Mutations in a minibinder against phosphocarrier protein HPr

The binder covered a mostly helical surface of phosphocarrier protein HPr, where a patch of nonpolar side chains was bordered by arginines and a loop serine.

Target sequence: MPQRTVTVGSHLGLHARPAALFVRAVNETGLPVTITRDGQDPVDARSVLAVMAMGAGHNESVTLSCDADDGAEAALDTLAELLASDMDTAPTEA

Starting binder, 65 residues: SQRELDRAQERRYDGEFQALQRQLAASSSGRERARLKREMDRLDREYLPIADETMARQMREMAAQ

Computed backbone of the complex, before any changes:
């Protein structure tokens, strides 16, 4: 089962805004992605409230897992990069 | 203010969801656990579009500044 461990980049952690961005990206993959905070049960990454309730803070490690045969590794790479980015700072549009 | 209303709604949904999580963790009944999971899924489906619209509004406001 593919997995990626990543450090949360958002300075305020996975609160409503970064959680909504992340969950939207997960839902766009169409894959059953789960996210695990260190020492806790896996959380359904398709659920914005579950991701928020997980309470992952800035610089906290989380593990993304996906139980799918195709596209899982590419999806997890994309999601890990998103989580590692600082989603709390609005991207400056070039 | 709209910002305060958004945060209050976020806290209410987050609080209700966490209360259901605590009930689920305390439950040993398969039927009750299934009911709790369905209730949690309902809350999530209600909040997701609200959170998405709140995010979109806040990003538009930031871009306008």
């Amino acid at each position: 089962m593919p997995q990626r461990t990543v450090t949360v980049g958002s300075h305020l952690g996975l609160h409503a805004r970064p959680a909504a961005l992340f969950v939207r990206a997960v839902n766009e993959t169409g894959l059953p992605v789960t996210i695990t905070r260190d020492g806790q049960d896996p959380v359904d990454a398709r659920s914005v409230l579950a991701v928020m309730a997980m309470g992952a803070g800035h610089n906290e490690s989380v593990t993304l897992s996906c139980d799918a045969d195709d596209g899982a590794e590419a999806a997890l790479d994309t999601l890990a990069e998103l989580l590692a980015s600082d989603m709390d700072t609005a991207p400056t549009e070039a | 203010s709209q910002r305060e209303l958004d945060r209050a709604q976020e806290r209410r949904y987050d609080g209700e969801f966490q209360a259901l999580q605590r009930q689920l963790a305390a439950s040993s009944s398969g039927r009750e656990r299934a009911r709790l999971k369905r209730e949690m899924d309902r809350l999530d489906r209600e909040y997701l579009p609200i959170a998405d619209e709140t995010m979109a509004r806040q990003m538009r406001e930031m871009a306008a500044q």

Binder helix 1 lay against target A16, L49, A50, M52 and A53, while helix 2 ran from target S47 toward L21 and R24. All structures and outcomes were computed by modelling, and none was measured experimentally. Each trial was compared with the baseline, the best design up to that point.

Trial 1. M to T at position 55 was predicted to bind better and entered the baseline. Methionine had rested on target L21. The shorter threonine kept that contact and also met target R17, suggesting a closer fit, while binder D44 gained packing against target L49.

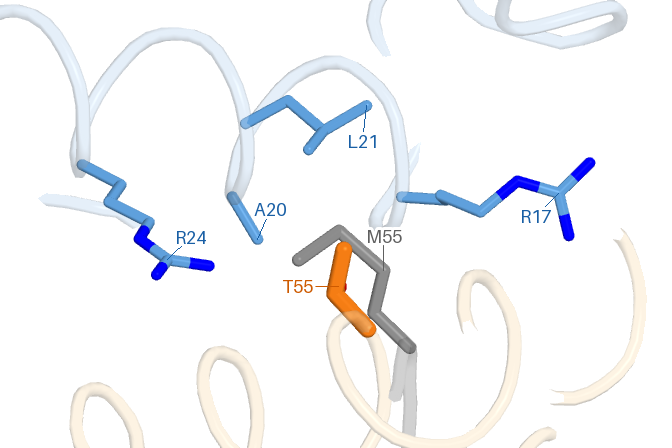
M to T at position 55 near target R17 and L21, with the old side chain gray, the new one orange and target residues blue. Dashes in these pictures mark polar contacts in a single prediction; the text goes by what most predictions agree on, which may be fewer bonds.

Trial 2. D to S at position 44 ranked far lower and was dropped. Aspartate had hydrogen-bonded to target S47 and the backbone of V48 and L49. The variant could not be placed reliably, so its contacts offered no explanation.

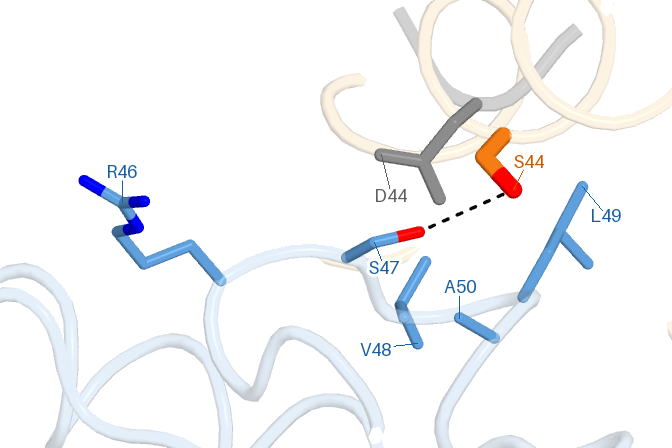
D to S at position 44, beside target S47, V48 and L49.

Trial 3. M to E at position 62 made predicted binding much stronger and was kept. Methionine had only grazed target D88 and A90, whereas glutamate formed a salt bridge with target R17. The charge pair apparently outweighed a lost hydrogen bond from binder Q58 to the same arginine.

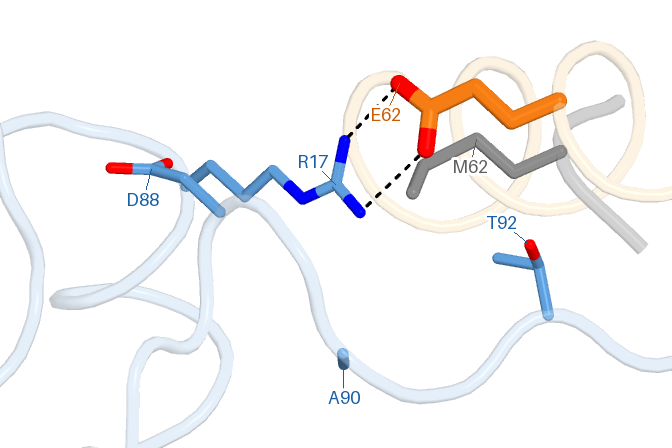
M to E at position 62, with target R17, D88 and A90.

Trial 4. Q to Y at position 21 and E to Q at position 62 together ranked far lower, leaving the baseline unchanged. Binder Q21 had scarcely reached target A53, and no dependable pose emerged for the variant. Neutral glutamine cannot form the salt bridge to target R17, a plausible cost, although the tyrosine may also have mattered.

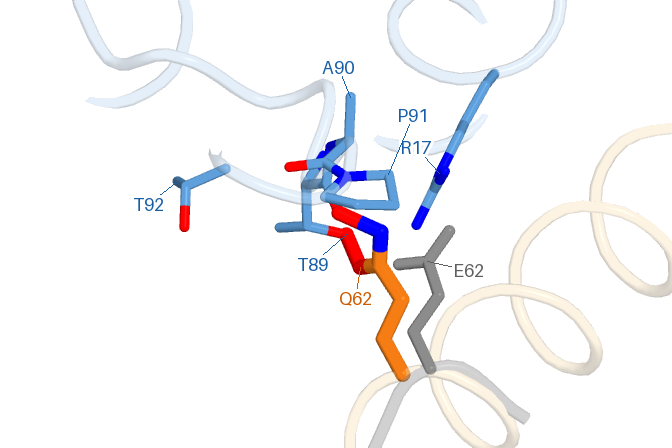
E to Q at position 62, near target R17 and A90.

Trial 5. D to L at position 52 was predicted to bind far worse and was set aside. Binder D52, salt-bridged to target R24 at the start, only brushed A20 and R24 in this baseline. Such light contact did not explain the drop, and the variant's placement was uncertain.

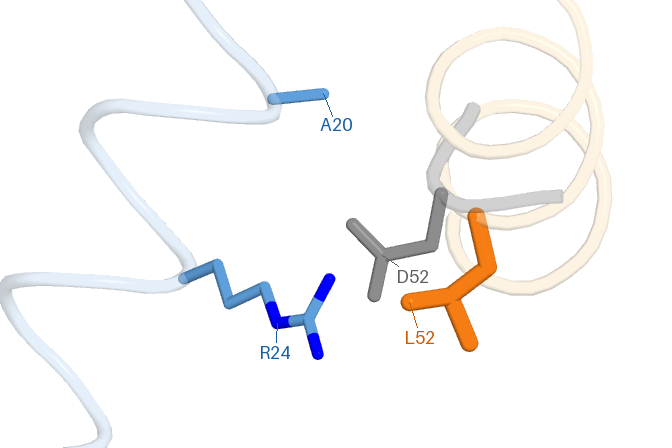
D to L at position 52, laid onto the earlier pose beside target A20 and R24.

Trial 6. D to F at position 44 ranked far lower and was not kept. The hydrogen bonds to target S47, V48 and L49 disappeared, and the binder took a different pose with the ring against target A20, V23 and V48. The original site probably could not accommodate a bulky side chain with no hydrogen-bonding group.

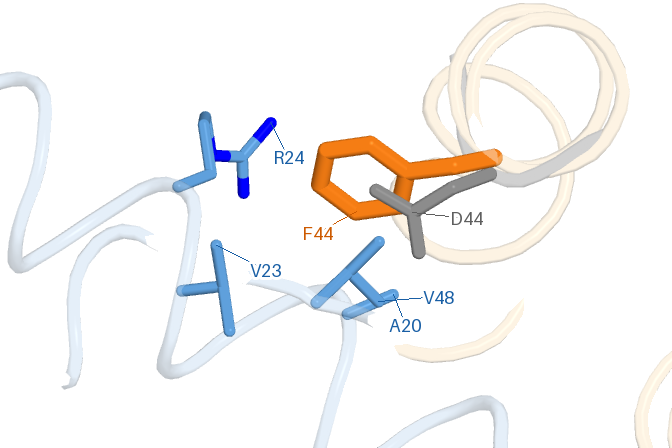
D to F at position 44 near target A20, V23 and V48, with the old binder laid onto the new pose.

Trial 7. With E to L at position 62, predicted binding was much weaker, so glutamate stayed. The salt bridge gave way to glancing contact with target R17 and D88. Binder Q58 regained its hydrogen bond to that arginine, apparently a poor substitute for the charge pair.

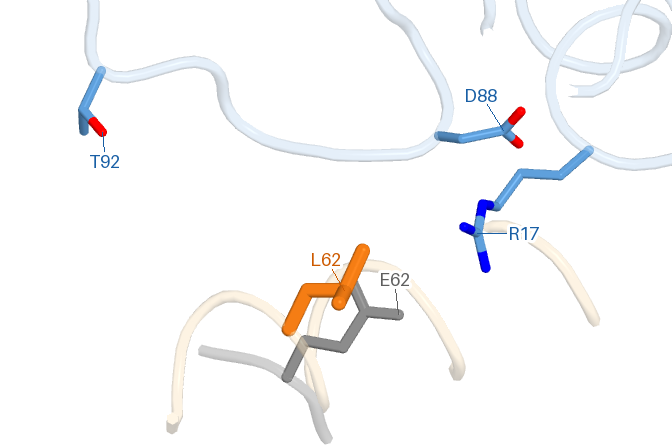
E to L at position 62, with target R17 and D88.

Trial 8. E to Q at position 10 and Y to F at position 13 ranked far lower and were discarded. Binder Q10 still lay against target A16 and M52 but lacked the hydrogen bond to the A16 backbone. Binder F13 stayed on target L49, while T55 lost contact with target R17. The effects of the two mutations could not be separated.

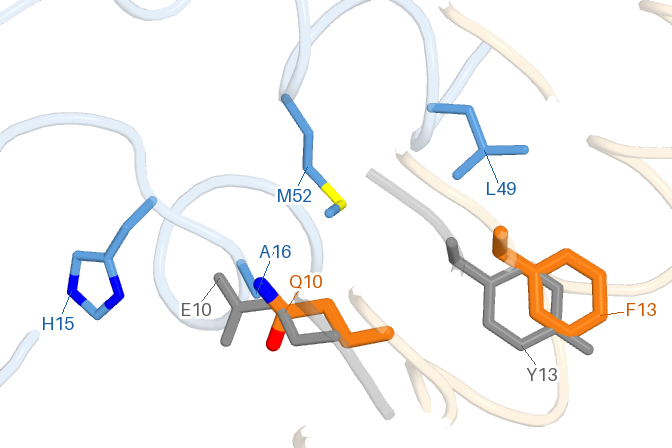
E to Q at position 10 and Y to F at position 13, with target A16, L49 and M52.

Trial 9. F to H at position 17, L to K at position 48 and M to L at position 59 were predicted to bind far worse, and the baseline stood. Binder F17 had covered target L49, A50 and A53, and binder L48 had met target V23 and V48. Binder M59 had made little contact. Polar groups on this nonpolar patch may have been costly, but no reliable pose was available to check.

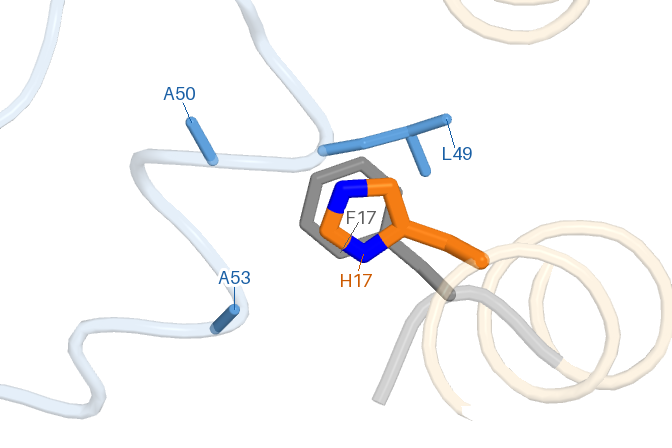
F to H at position 17, with target L49, A50 and A53.

Trial 10. E to N at position 10 with M to W at position 59 ranked far lower and was dropped. The shorter asparagine lost the hydrogen bond to target A16 and most of its packing, and binder F17 left target A53. Tryptophan made fuller contact than methionine, against target R17, L21 and P91, and binder D52 formed a salt bridge with target R24. These gains apparently did not compensate.

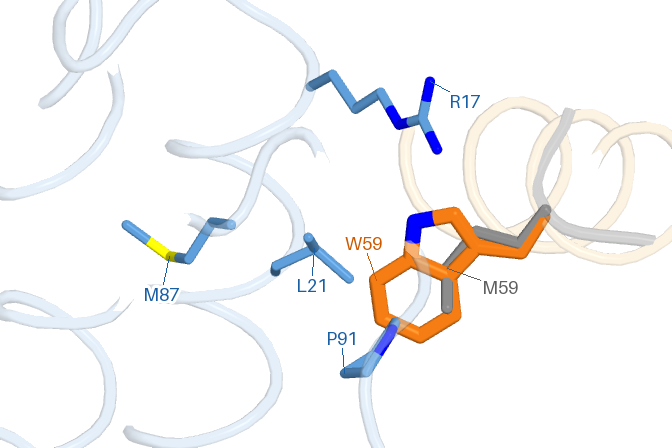
M to W at position 59, near target R17, L21 and P91.

Trial 11. D to W at position 52 gave much weaker predicted binding and was not retained. Aspartate had only skimmed target A20 and R24. Tryptophan may have been too large there, although the model gave no trustworthy pose to show this.

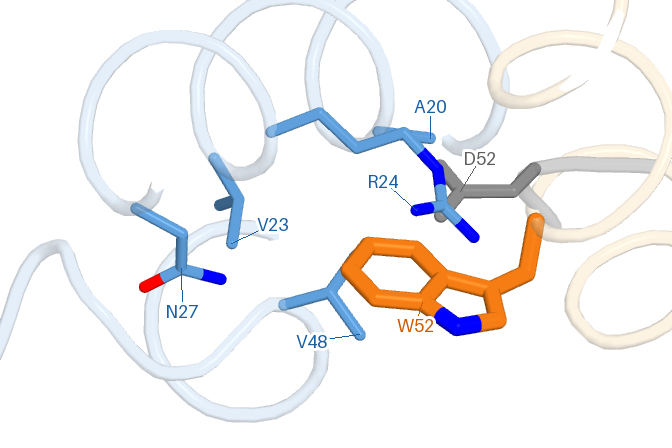
D to W at position 52, with target A20, R24 and N27.

Trial 12. L to W at position 43, D to L at position 44 and L to F at position 48 ranked far lower, and none was kept. Binder L43 had touched target L49, and binder L48 had touched target V23 and V48. The new pose was uncertain. Leucine cannot make aspartate's side-chain hydrogen bonds, and the added rings may have caused crowding.

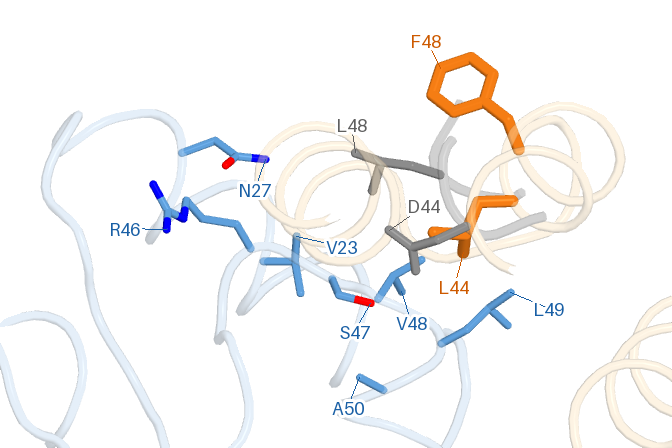
D to L at position 44 and L to F at position 48, laid onto the earlier pose near target V23, S47 and V48.

Trial 13. For D to T at position 14 with F to D at position 17, predicted binding was far weaker, and the baseline held. Threonine stayed on target M52, but binder D17 kept only target L49 of the ring's former partners. Binder E10 lost its hydrogen bond and Y13 its packing. A small charged residue probably suited this nonpolar patch poorly, though neither mutation was tested alone.

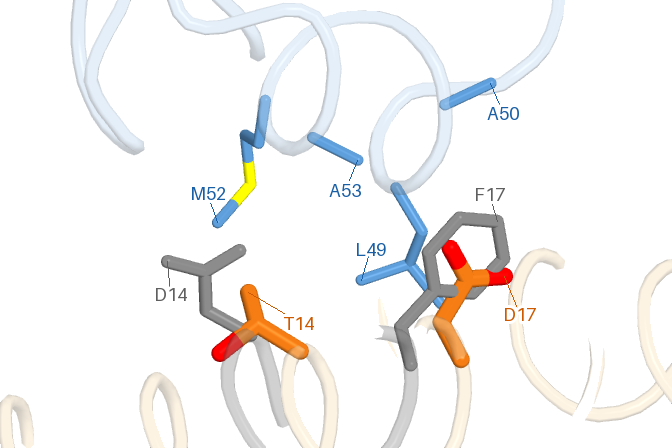
D to T at position 14 and F to D at position 17, with target L49, M52 and A53.

Trial 14. Y to W at position 47 and D to F at position 52 ranked far lower and were rejected. Binder Y47 had rested on target L49 and M52, while D52 had made only marginal contact. Either larger side chain might have disrupted the fit, but the complex could not be modelled with confidence.

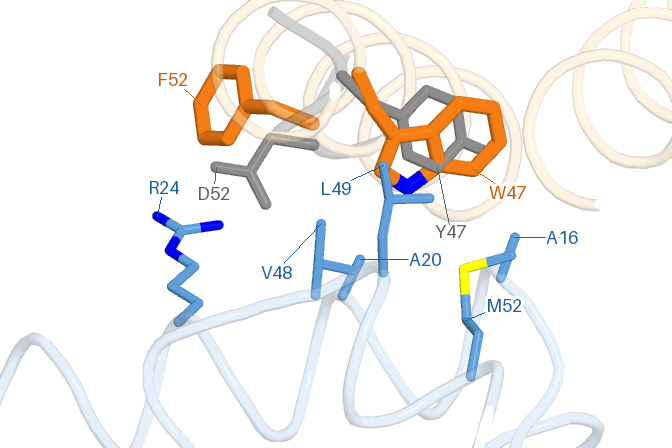
Y to W at position 47 and D to F at position 52, laid onto the earlier pose near target R24, L49 and M52.

Trial 15. D to L at position 14 and D to S at position 44 were predicted to bind better, and both joined the baseline. Leucine kept the contact with target M52 and added A53, plausibly matching that nonpolar surface better than aspartate. Serine preserved the hydrogen bonds to target S47, V48 and L49. It had ranked far lower in trial 2, so its effect seemed to depend on context, which now included binder L14 and E62.

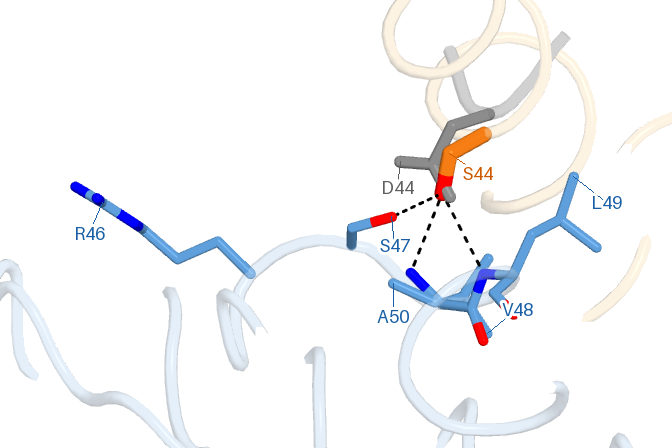
D to S at position 44, with target S47, V48 and L49.

Trial 16. R to E at position 31, D to L at position 52 and T to I at position 54 ranked higher and were adopted. Positions 31 and 54 had no consistent target contact before or after. Leucine settled against target A20 and R24, which aspartate had only brushed. Binder L48 also reached target A20, while binder E10 lost its hydrogen bond and L43 its packing. Leucine alone had ranked far lower on an earlier baseline in trial 5, so no single mutation could be credited.

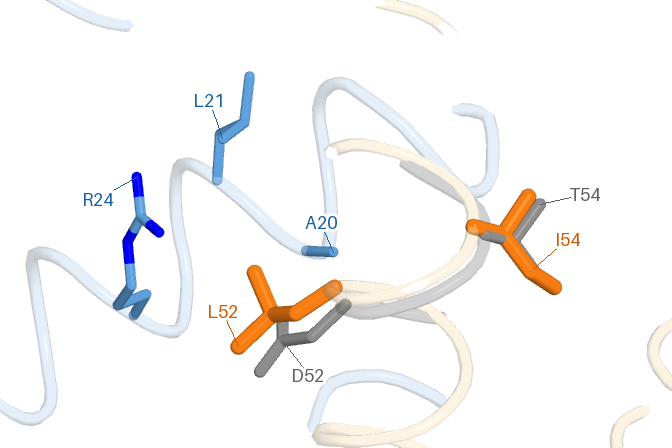
D to L at position 52 and T to I at position 54, with target A20, L21 and R24.

The design from trial 16 was the best overall. It ranked far higher than the start, and its interface was predicted with confidence.

Final binder: SQRELDRAQERRYLGEFQALQRQLAASSSGEERARLKREMDRLSREYLPIALEITARQMREEAAQ

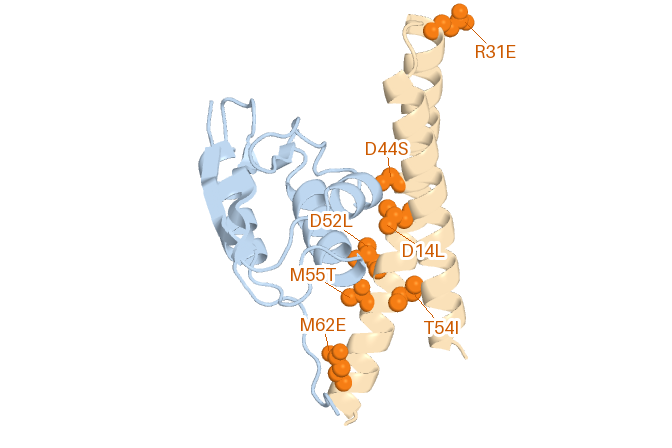
The final complex, with the target pale blue, the binder pale orange and side chains that differ from the start as orange spheres.

The predictions favored nonpolar and aromatic cover for the target patch formed by V48, L49, A50, M52 and A53, supplied by binder Y13, L14, F17, Y47 and L48. They also favored two polar anchors: a small hydrogen-bonding side chain at position 44 for target S47 and the adjacent backbone, and glutamate at position 62 for target R17. Threonine at position 55 suited target R17 and L21, whereas binder S44 and L52 were favored only alongside other mutations. The rankings argued against nonpolar residues at position 44, neutral ones at 62 and aromatic rings at 52. Less certainly, since these came only in combinations, they also argued against polar residues at position 17 and against replacing binder E10.